# Nanobody variants against a Bacillota mRNA interferase

Target, an mRNA interferase from Bacillota (possibly one domain of it): MRHEKIYRGEIYLAKLDFVIGIKQGEVRQVLIIQNNIGNYFNDTVIIAVITSHIQKSDLPTHVRLSYGYGLVKDSIVMLEQLRTVDKRRLGIRVDSLNNKDLLKVNRSLLISIGIVPG

Starting binder, a 118-residue nanobody: QVQLQESGGGLVQAGGSLRLSCAASAAITDSTLAGWYRQAPGKERAAAAAAYGDRIFVAADSVKGRFTISRDNAKNTVYLQMNSLKPEDTAVYYCAAVDFDRDGFQYWGQGTQVTVSS

This is the structural model for those sequences.
């Protein structure tokens, strides 16, 4: 059995081997940020971690998801928390970001990797 | 190899309830990511609910507050309780599970038809 096609901007539940600050192997919501050519051809994808700990975050590398994408809690995409993961770590696809939120992600990603100033 | 079998679908009047069951041929534990997808005629398969351990993820805004996922690990069974059913809930419902510790494969049931009449 193989995964469905994976597209940039999709939100997945994924089992991560290490998550900053907490447990190995925890299931987390993640955002696919890898380009779609890579998503099609590679065994791996590049993801950003999503957190529900929104009360203490105001970083320019964070994008708040202030309405539902099928998520049970308000959430933040952390563009400073990037990982390359095996596609086998991706479980259930939850939803896809709209274009407005994707544009915010693109800007925050450029800040995170030092292409534009924060 | 894990086989999943859904049951509990059928015809129901709007406003009614159904409980779907998904029996697995192998152990379903607190470390299993399990979920339900649905596919309405002419639409892509979409996640309806998912759970991992004690954490519950509700994937679609259209089902929040009406659908509840649960599990009985002793019976290797995952449930979807569907309340206040609407005609737009008419779909084939698929159980899915991910065995991250074995192979990372997503296993699917054959699907069960749910039809909600007005």
């Amino acid at each position: 059995m193989r995964h469905e096609k994976i597209y940039r901007g999709e939100i997945y539940l994924a089992k991560l081997d290490f998550v900053i600050g907490i447990k190995q192997g925890e299931v987390r919501q993640v955002l696919i940020i890898q380009n779609n050519i890579g998503n099609y051809f590679n065994d791996t994808v590049i993801i950003a971690v999503i957190t529900s700990h929104i009360q203490k975050s105001d970083l320019p590398t964070h994008v708040r998801l202030s309405y539902g994408y099928g998520l049970v809690k308000d959430s933040i995409v952390m563009l400073e928390q990037l990982r390359t993961v095996d596609k086998r770590r991706l479980g259930i696809r939850v939803d896809s970001l709209n274009n407005k939120d994707l544009l915010k992600v693109n800007r925050s990603l450029l800040i995170s990797i030092g292409i534009v100033p924060g | 190899q894990v086989q999943l079998q859904e049951s509990g679908g059928g015809l129901v009047q709007a406003g009614g309830s159904l409980r779907l069951s998904c029996a697995a041929s192998a152990a379903i534990t607190d470390s299993t990511l399990a979920g339900w997808y649905r596919q309405a005629p002419g639409k892509e398969r979409a996640a309806a609910a998912a759970a991992y351990g004690d954490r519950i993820f509700v994937a679609a805004d259209s089902v929040k507050g009406r659908f509840t996922i649960s599990r009985d690990n002793a019976k290797n069974t995952v449930y979807l309780q569907m309340n206040s059913l609407k005609p737009e809930d008419t779909a084939v419902y698929y159980c899915a599970a991910v065995d991250f510790d074995r192979d990372g494969f997503q296993y699917w049931g054959q699907g069960t038809q749910v039809t909600v009449s007005s």

Numbering runs sequentially along each chain, with no antibody scheme. All structures and all effects on binding are computed, and none is measured.

The site centres on the target's strand residues L13, K15 and V27, together with a stretch from R88 to V94 that passes from helix through loop into strand. The loop from G70 to V72 flanks it.

In the starting model, binder L33 (CDR1) rests against target L13, G91 and I92. In the binder's CDR2, Y52 and F57 cover target V27, and R55 forms a salt bridge with target E26. In CDR3, F100 lies across target K15, R89 and G91, while D101 pairs with K15. Framework residues Y37 and R45 hydrogen-bond with target R93.

All mutations are in the binder. Each variant is built on and compared with the incumbent, the best design so far.

## 1. I56V, D101R, D103G

Per the model, the combination of I56V, D101R and D103G probably impairs recognition of the target. In CDR3, D101 loses its salt bridge with target K15, and the arginine finds no stable partner. Binder F100 also lets go of target G91. V56 in CDR2 gives up a faint contact with target V72, while position 103 still grazes target R88.

Reversing the charge beside a lysine is the likeliest cost, though the mutations are not tested separately. The starting design remains the incumbent.

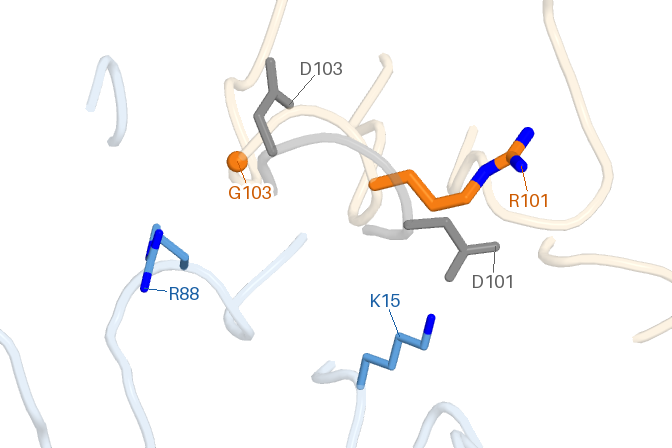
D103G and D101R near target K15 and R88, with old side chains in gray, new ones in orange and target residues in blue. Each close-up shows one of several predicted models, with close polar atoms joined by dashes; some don't hold up in repeat predictions, and the text doesn't count them.

## 2. Q106L

With Q106L, the binder is expected to bind more tightly. This CDR3 position only brushes target G91 and I92, and the leucine does the same while also reaching H3. Nearby, binder F105 settles against target R88.

A nonpolar side chain may suit the edge of the I92 patch better than an amide, although the direct contacts stay light. Q106L is carried forward.

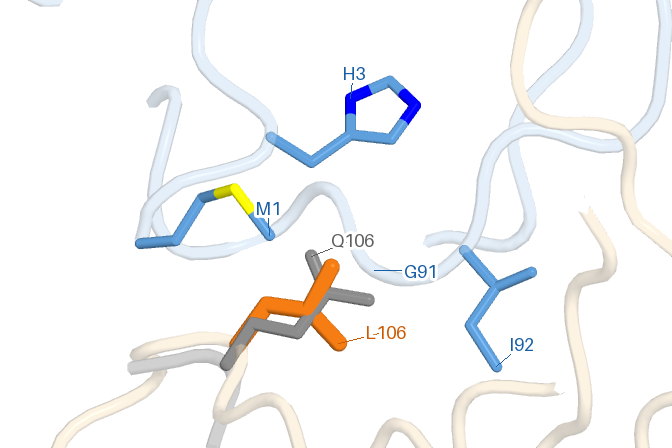
Q106L with target M1, H3, G91 and I92.

## 3. F57L, A59M, F105D

Against the target, F57L, A59M and F105D together make for a better binder in the prediction. At CDR2 position 57, leucine keeps the contact with target L13, drops the one with V27 and gains a main-chain hydrogen bond with V72. M59 retains the alanine's backbone bond to target G70. In CDR3, position 105 moves from target R88 to M1.

The smaller residue at 57 may let CDR2 lie closer to the target's G70–V72 loop, but the gain belongs to the set as a whole. All three mutations join the incumbent.

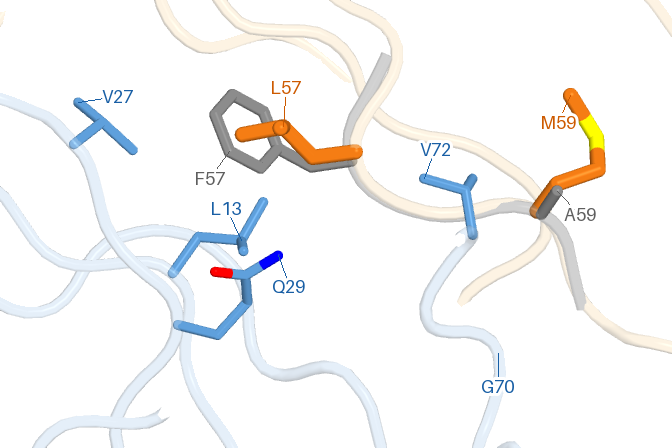
F57L and A59M with target L13, V27, Q29, G70 and V72.

## 4. L57F, M59A, D105Y

Relative to the incumbent, L57F, M59A and D105Y are predicted to weaken the association with the target. The restored phenylalanine reaches target L13, V27 and Q29, and binder R55 regains its salt bridge with E26. However, the backbone bond to target V72 disappears, as does the contact between binder V58 and target L13. A59 still bonds to G70, and Y105 trades M1 for glancing contacts with R2 and R88.

Close seating of the CDR2 backbone may be worth more than the ring's wider reach. The incumbent stands.

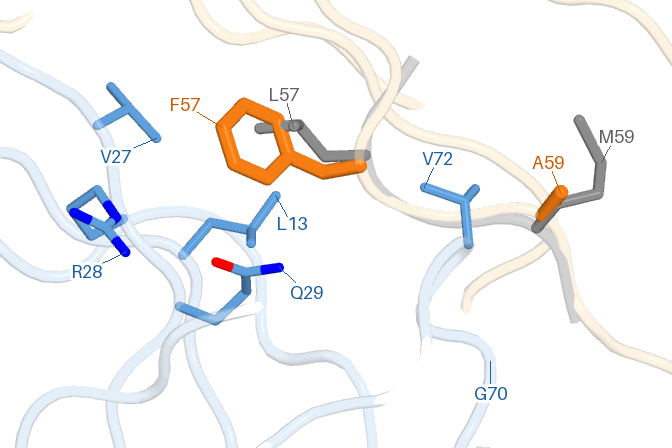
L57F and M59A with target L13, V27, Q29, G70 and V72.

## 5. R55Y, M59N, D105F

The variant carrying R55Y, M59N and D105F is predicted to lose affinity. Y55 gives up the arginine's light touch on target V27, and F105 leaves M1 without finding another partner. N59 keeps the backbone bond to target G70, but binder L57, though unchanged, loses its bond to V72.

That bond again vanishes in a less favored variant, although no single mutation can be blamed. None is kept.

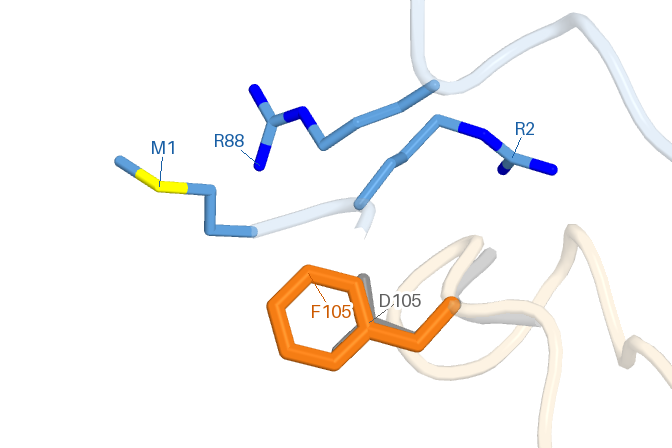
D105F with target M1, R2 and R88.

## 6. I56T

With I56T in place, the binder appears in the model to roughly match the incumbent. Either side chain only skims target V72, and a new hydrogen bond forms between binder K64 and the backbone of target L71.

Position 56 seems peripheral enough to accept a smaller, more polar residue. With no clear gain, I56 stays.

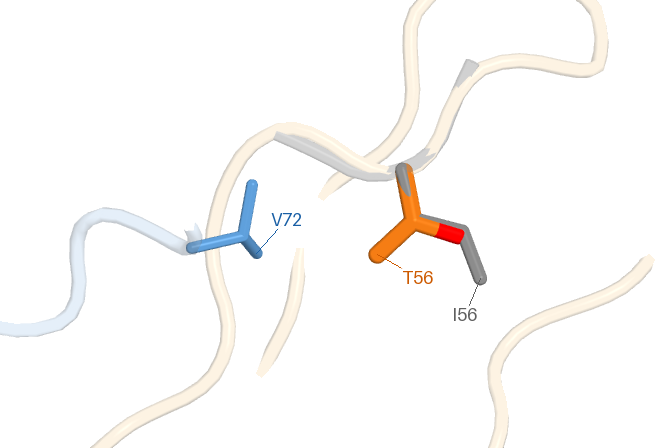
I56T beside target V72.

## 7. A50E, Y52F, V58L

Per the model, the set A50E, Y52F and V58L probably impairs recognition severely. The variant cannot be placed reliably on the target, so its contacts are unknown. In the incumbent, these CDR2 residues all meet hydrophobic target side chains: A50 sits against I92, Y52 against V27, and V58 against L13 and V94.

A glutamate pressed against I92 is the natural suspect, since it adds both bulk and a charge that is costly to bury. The lost hydroxyl at 52 or the larger residue at 58 could also contribute. The variant is dropped.

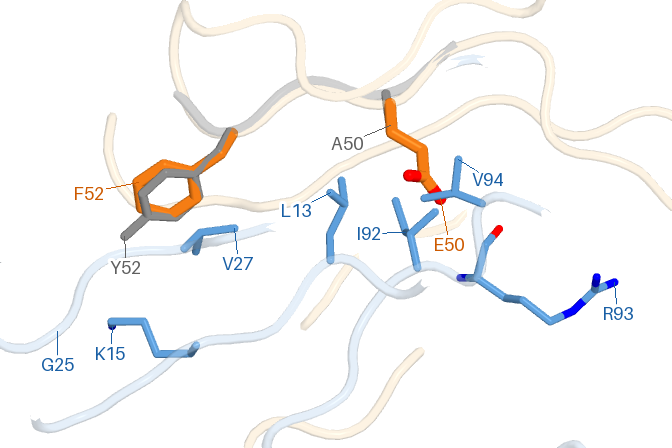
Y52F and A50E laid onto the earlier design's pose, with target L13, K15, V27, I92 and V94.

## 8. F100E

With F100E, the binder is expected to bind far less tightly. The model settles on no trustworthy arrangement of the complex. In the incumbent, this CDR3 ring spans target K15, V27, R89 and G91.

The nearby lysine and arginine might seem to invite an acid, but both have long aliphatic stems. The result suggests that a broad nonpolar face over those stems and V27 matters more here than opposite charge. F100 is retained.

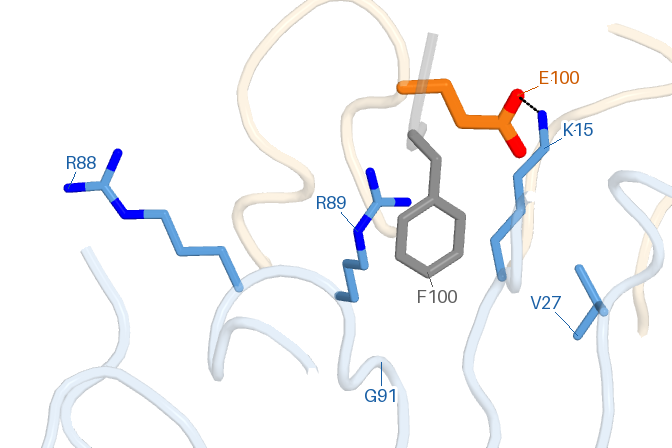
F100E with target K15, V27, R88, R89 and G91.

## 9. R55D

Against the target, R55D makes for a worse binder, as modelled. The aspartate loses the arginine's slight contact with target V27, and the neighbouring contacts rearrange. Binder L57 picks up V27 and a hydrogen bond to Q29 but loses its backbone bond to V72, while binder D61 meets target G68.

An acid near target E26 may be repelled and shift CDR2, and the new contacts apparently do not compensate. R55 stays.

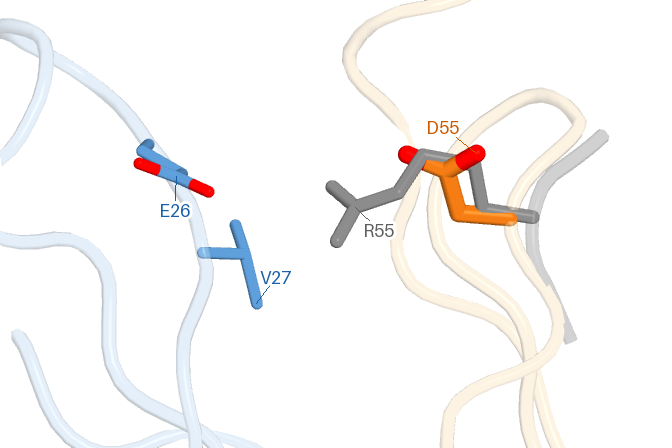
R55D near target E26 and V27.

## 10. G35L

Relative to the incumbent, G35L is predicted to weaken the association greatly. No credible bound geometry emerges. G35, at the end of CDR1, lies just within reach of target I92, which binder L33, Y37 and A50 surround.

Glycine probably leaves the space that I92 occupies, so even a hydrophobic side chain would be in the way. The incumbent is unchanged.

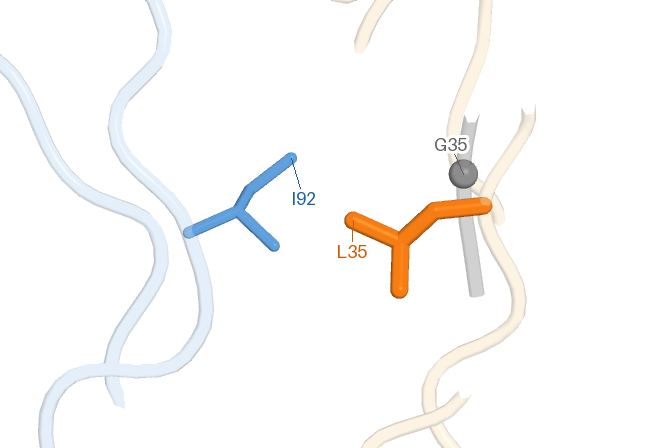
G35L beside target I92.

## 11. M59S

The M59S variant is predicted to lose affinity. Serine makes the same main-chain hydrogen bond with target G70 as methionine, so the contacts do not explain the drop.

This single change does show that the side chain at 59 matters to the model. That fits the earlier variants carrying alanine or asparagine here, and M59 is kept.

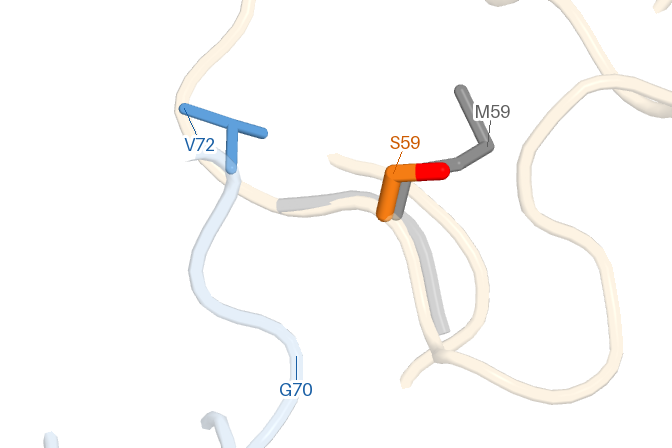
M59S with target G70 and V72.

## 12. L33F, R55Y, F100G

With L33F, R55Y and F100G in place, the binder appears in the model to underperform the incumbent by a wide margin. Its position on the target becomes uncertain. Glycine at 100 removes the ring that covers target K15, V27, R89 and G91. Phenylalanine at 33 may crowd L13, G91 and I92, and Y55 replaces an arginine that only grazes V27.

Losing the F100 ring could be enough, judging by F100E, but this variant cannot separate the causes. It is set aside.

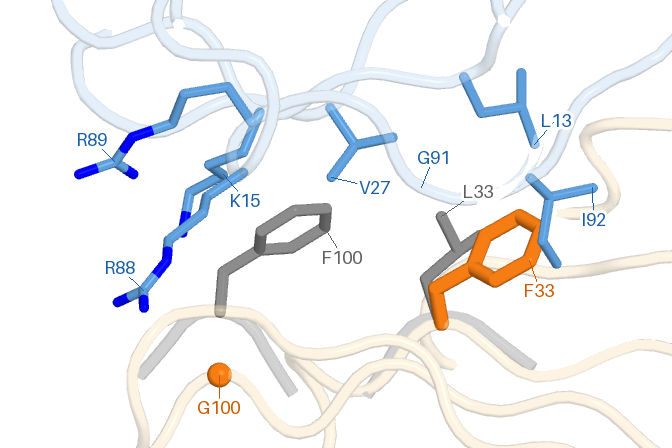
F100G and L33F laid onto the earlier design's pose, with target L13, K15, V27, R89, G91 and I92.

## 13. D103W

Per the model, D103W probably enhances recognition of the target. The aspartate in CDR3 only brushes target R88, and the tryptophan has no persistent target contact at all. Elsewhere, binder L33 shifts from target G91 to V27.

Direct contacts do not account for the gain, which may come from an effect on the shape of CDR3. D103W enters the incumbent.

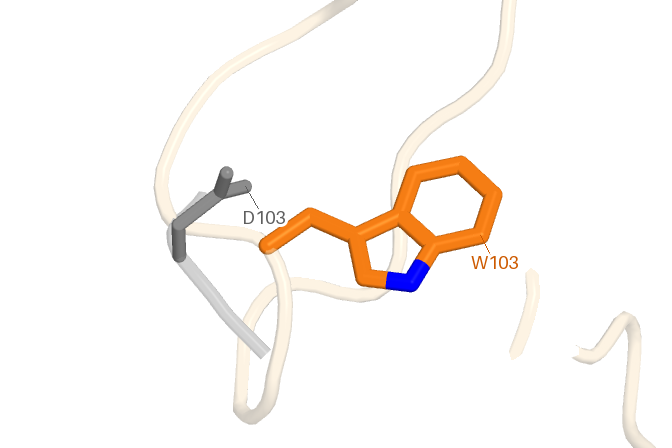
D103W, with no target residue close enough to be drawn.

## 14. L33I, L106M, Y107D

With L33I, L106M and Y107D, the binder is expected to bind far less tightly. I33 holds target V27 and I92 but no longer reaches L13. In CDR3, M106 leaves target G91 to lie against M1 and form a backbone bond with it. D107 exchanges a faint M1 contact for a salt bridge with target R2.

New bonds to the target's N-terminus, which may be mobile, seem a poor trade for central packing. The share of each mutation is unresolved, and none is carried forward.

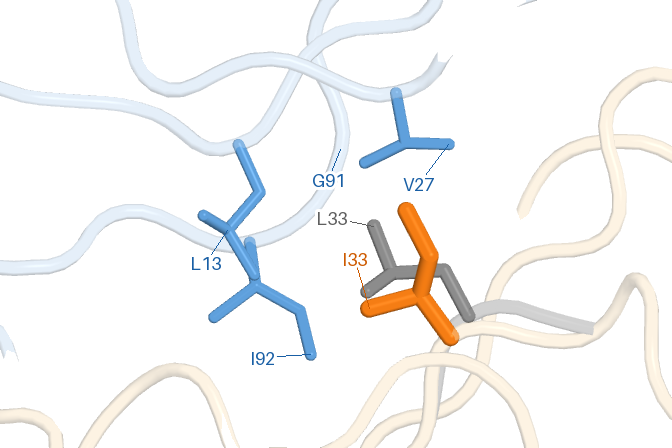
L33I with target L13, V27, G91 and I92.

## 15. G35Y, L57E, L106Y

Against the target, G35Y, L57E and L106Y make for a far worse predicted binder. The model offers no dependable placement from which to read contacts. Y35 puts a large ring in the tight space by target I92. E57 brings a charge to where leucine meets target L13, and Y106 enlarges the residue resting against G91.

Crowding at 35 would agree with G35L, though any of the three could contribute. The incumbent stands.

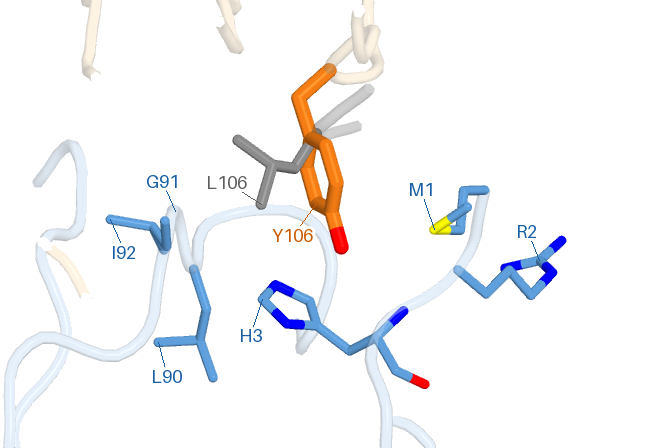
L106Y with target M1, R2, H3, L90, G91 and I92.

## 16. L33P

Relative to the incumbent, L33P is predicted to weaken the association sharply. The complex no longer takes a well-defined form in the model. In the incumbent, L33 bridges target L13, V27 and I92.

Proline is probably too short to span them, and it also removes a backbone NH and restricts CDR1. L33 is retained.

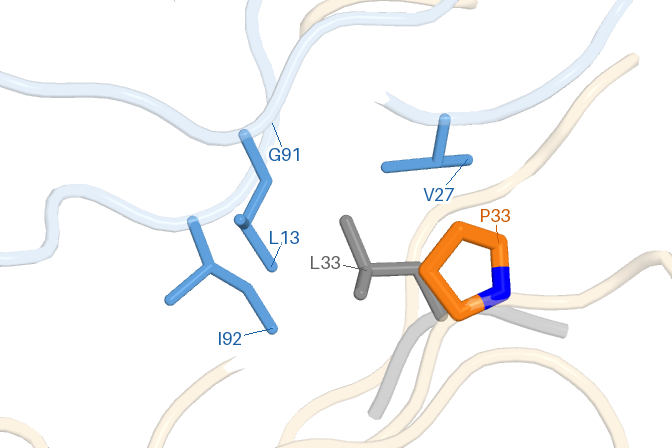
L33P with target L13, V27, G91 and I92.

## The resulting design

The best design overall is variant 13, which differs from the start by F57L, A59M, D103W, F105D and Q106L. It is predicted to bind far better than the starting nanobody, with a confidently modelled interface.

Final sequence: QVQLQESGGGLVQAGGSLRLSCAASAAITDSTLAGWYRQAPGKERAAAAAAYGDRILVMADSVKGRFTISRDNAKNTVYLQMNSLKPEDTAVYYCAAVDFDRWGDLYWGQGTQVTVSS

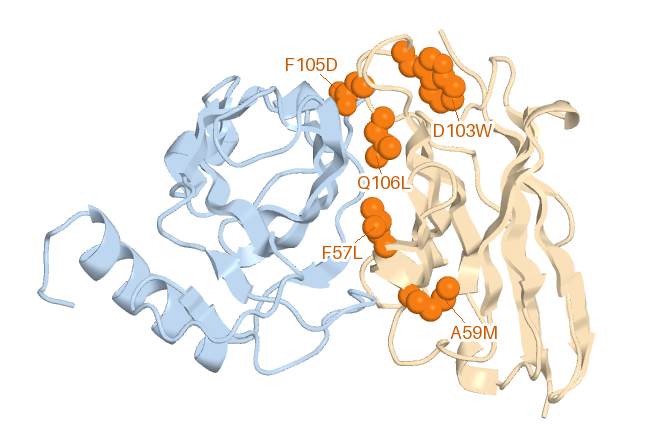
The whole final complex, with the target in pale blue, the binder in pale orange and side chains that differ from the start as orange spheres.

## What this target wants from a binder

The predictions favor closely fitted nonpolar cover over target L13, V27, I92 and V94. Binder L33 sits at its centre, supported by Y37, A47, A50, Y52, L57 and V58. Position 35 is best left as glycine, apparently to make room for I92. In CDR3, the model prefers an aromatic ring at 100 across K15, V27 and R89–G91, and leucine over glutamine at 106 beside G91.

The favored designs keep an acid at 101 opposite target K15, and the framework hydrogen bonds to R93. They also join the CDR2 backbone to target V72 and G70 through L57 and M59. Position 56 tolerates threonine, while tryptophan at 103 helps for reasons the contacts leave open.

The predictions argue against bulk at 35, proline at 33, serine at 59 and an acid at 55 or 100. Less certainly, since these changes come only in combinations, they also disfavor charges in the hydrophobic patch, a positive charge at 101 and trading central packing for contacts with the target's N-terminus.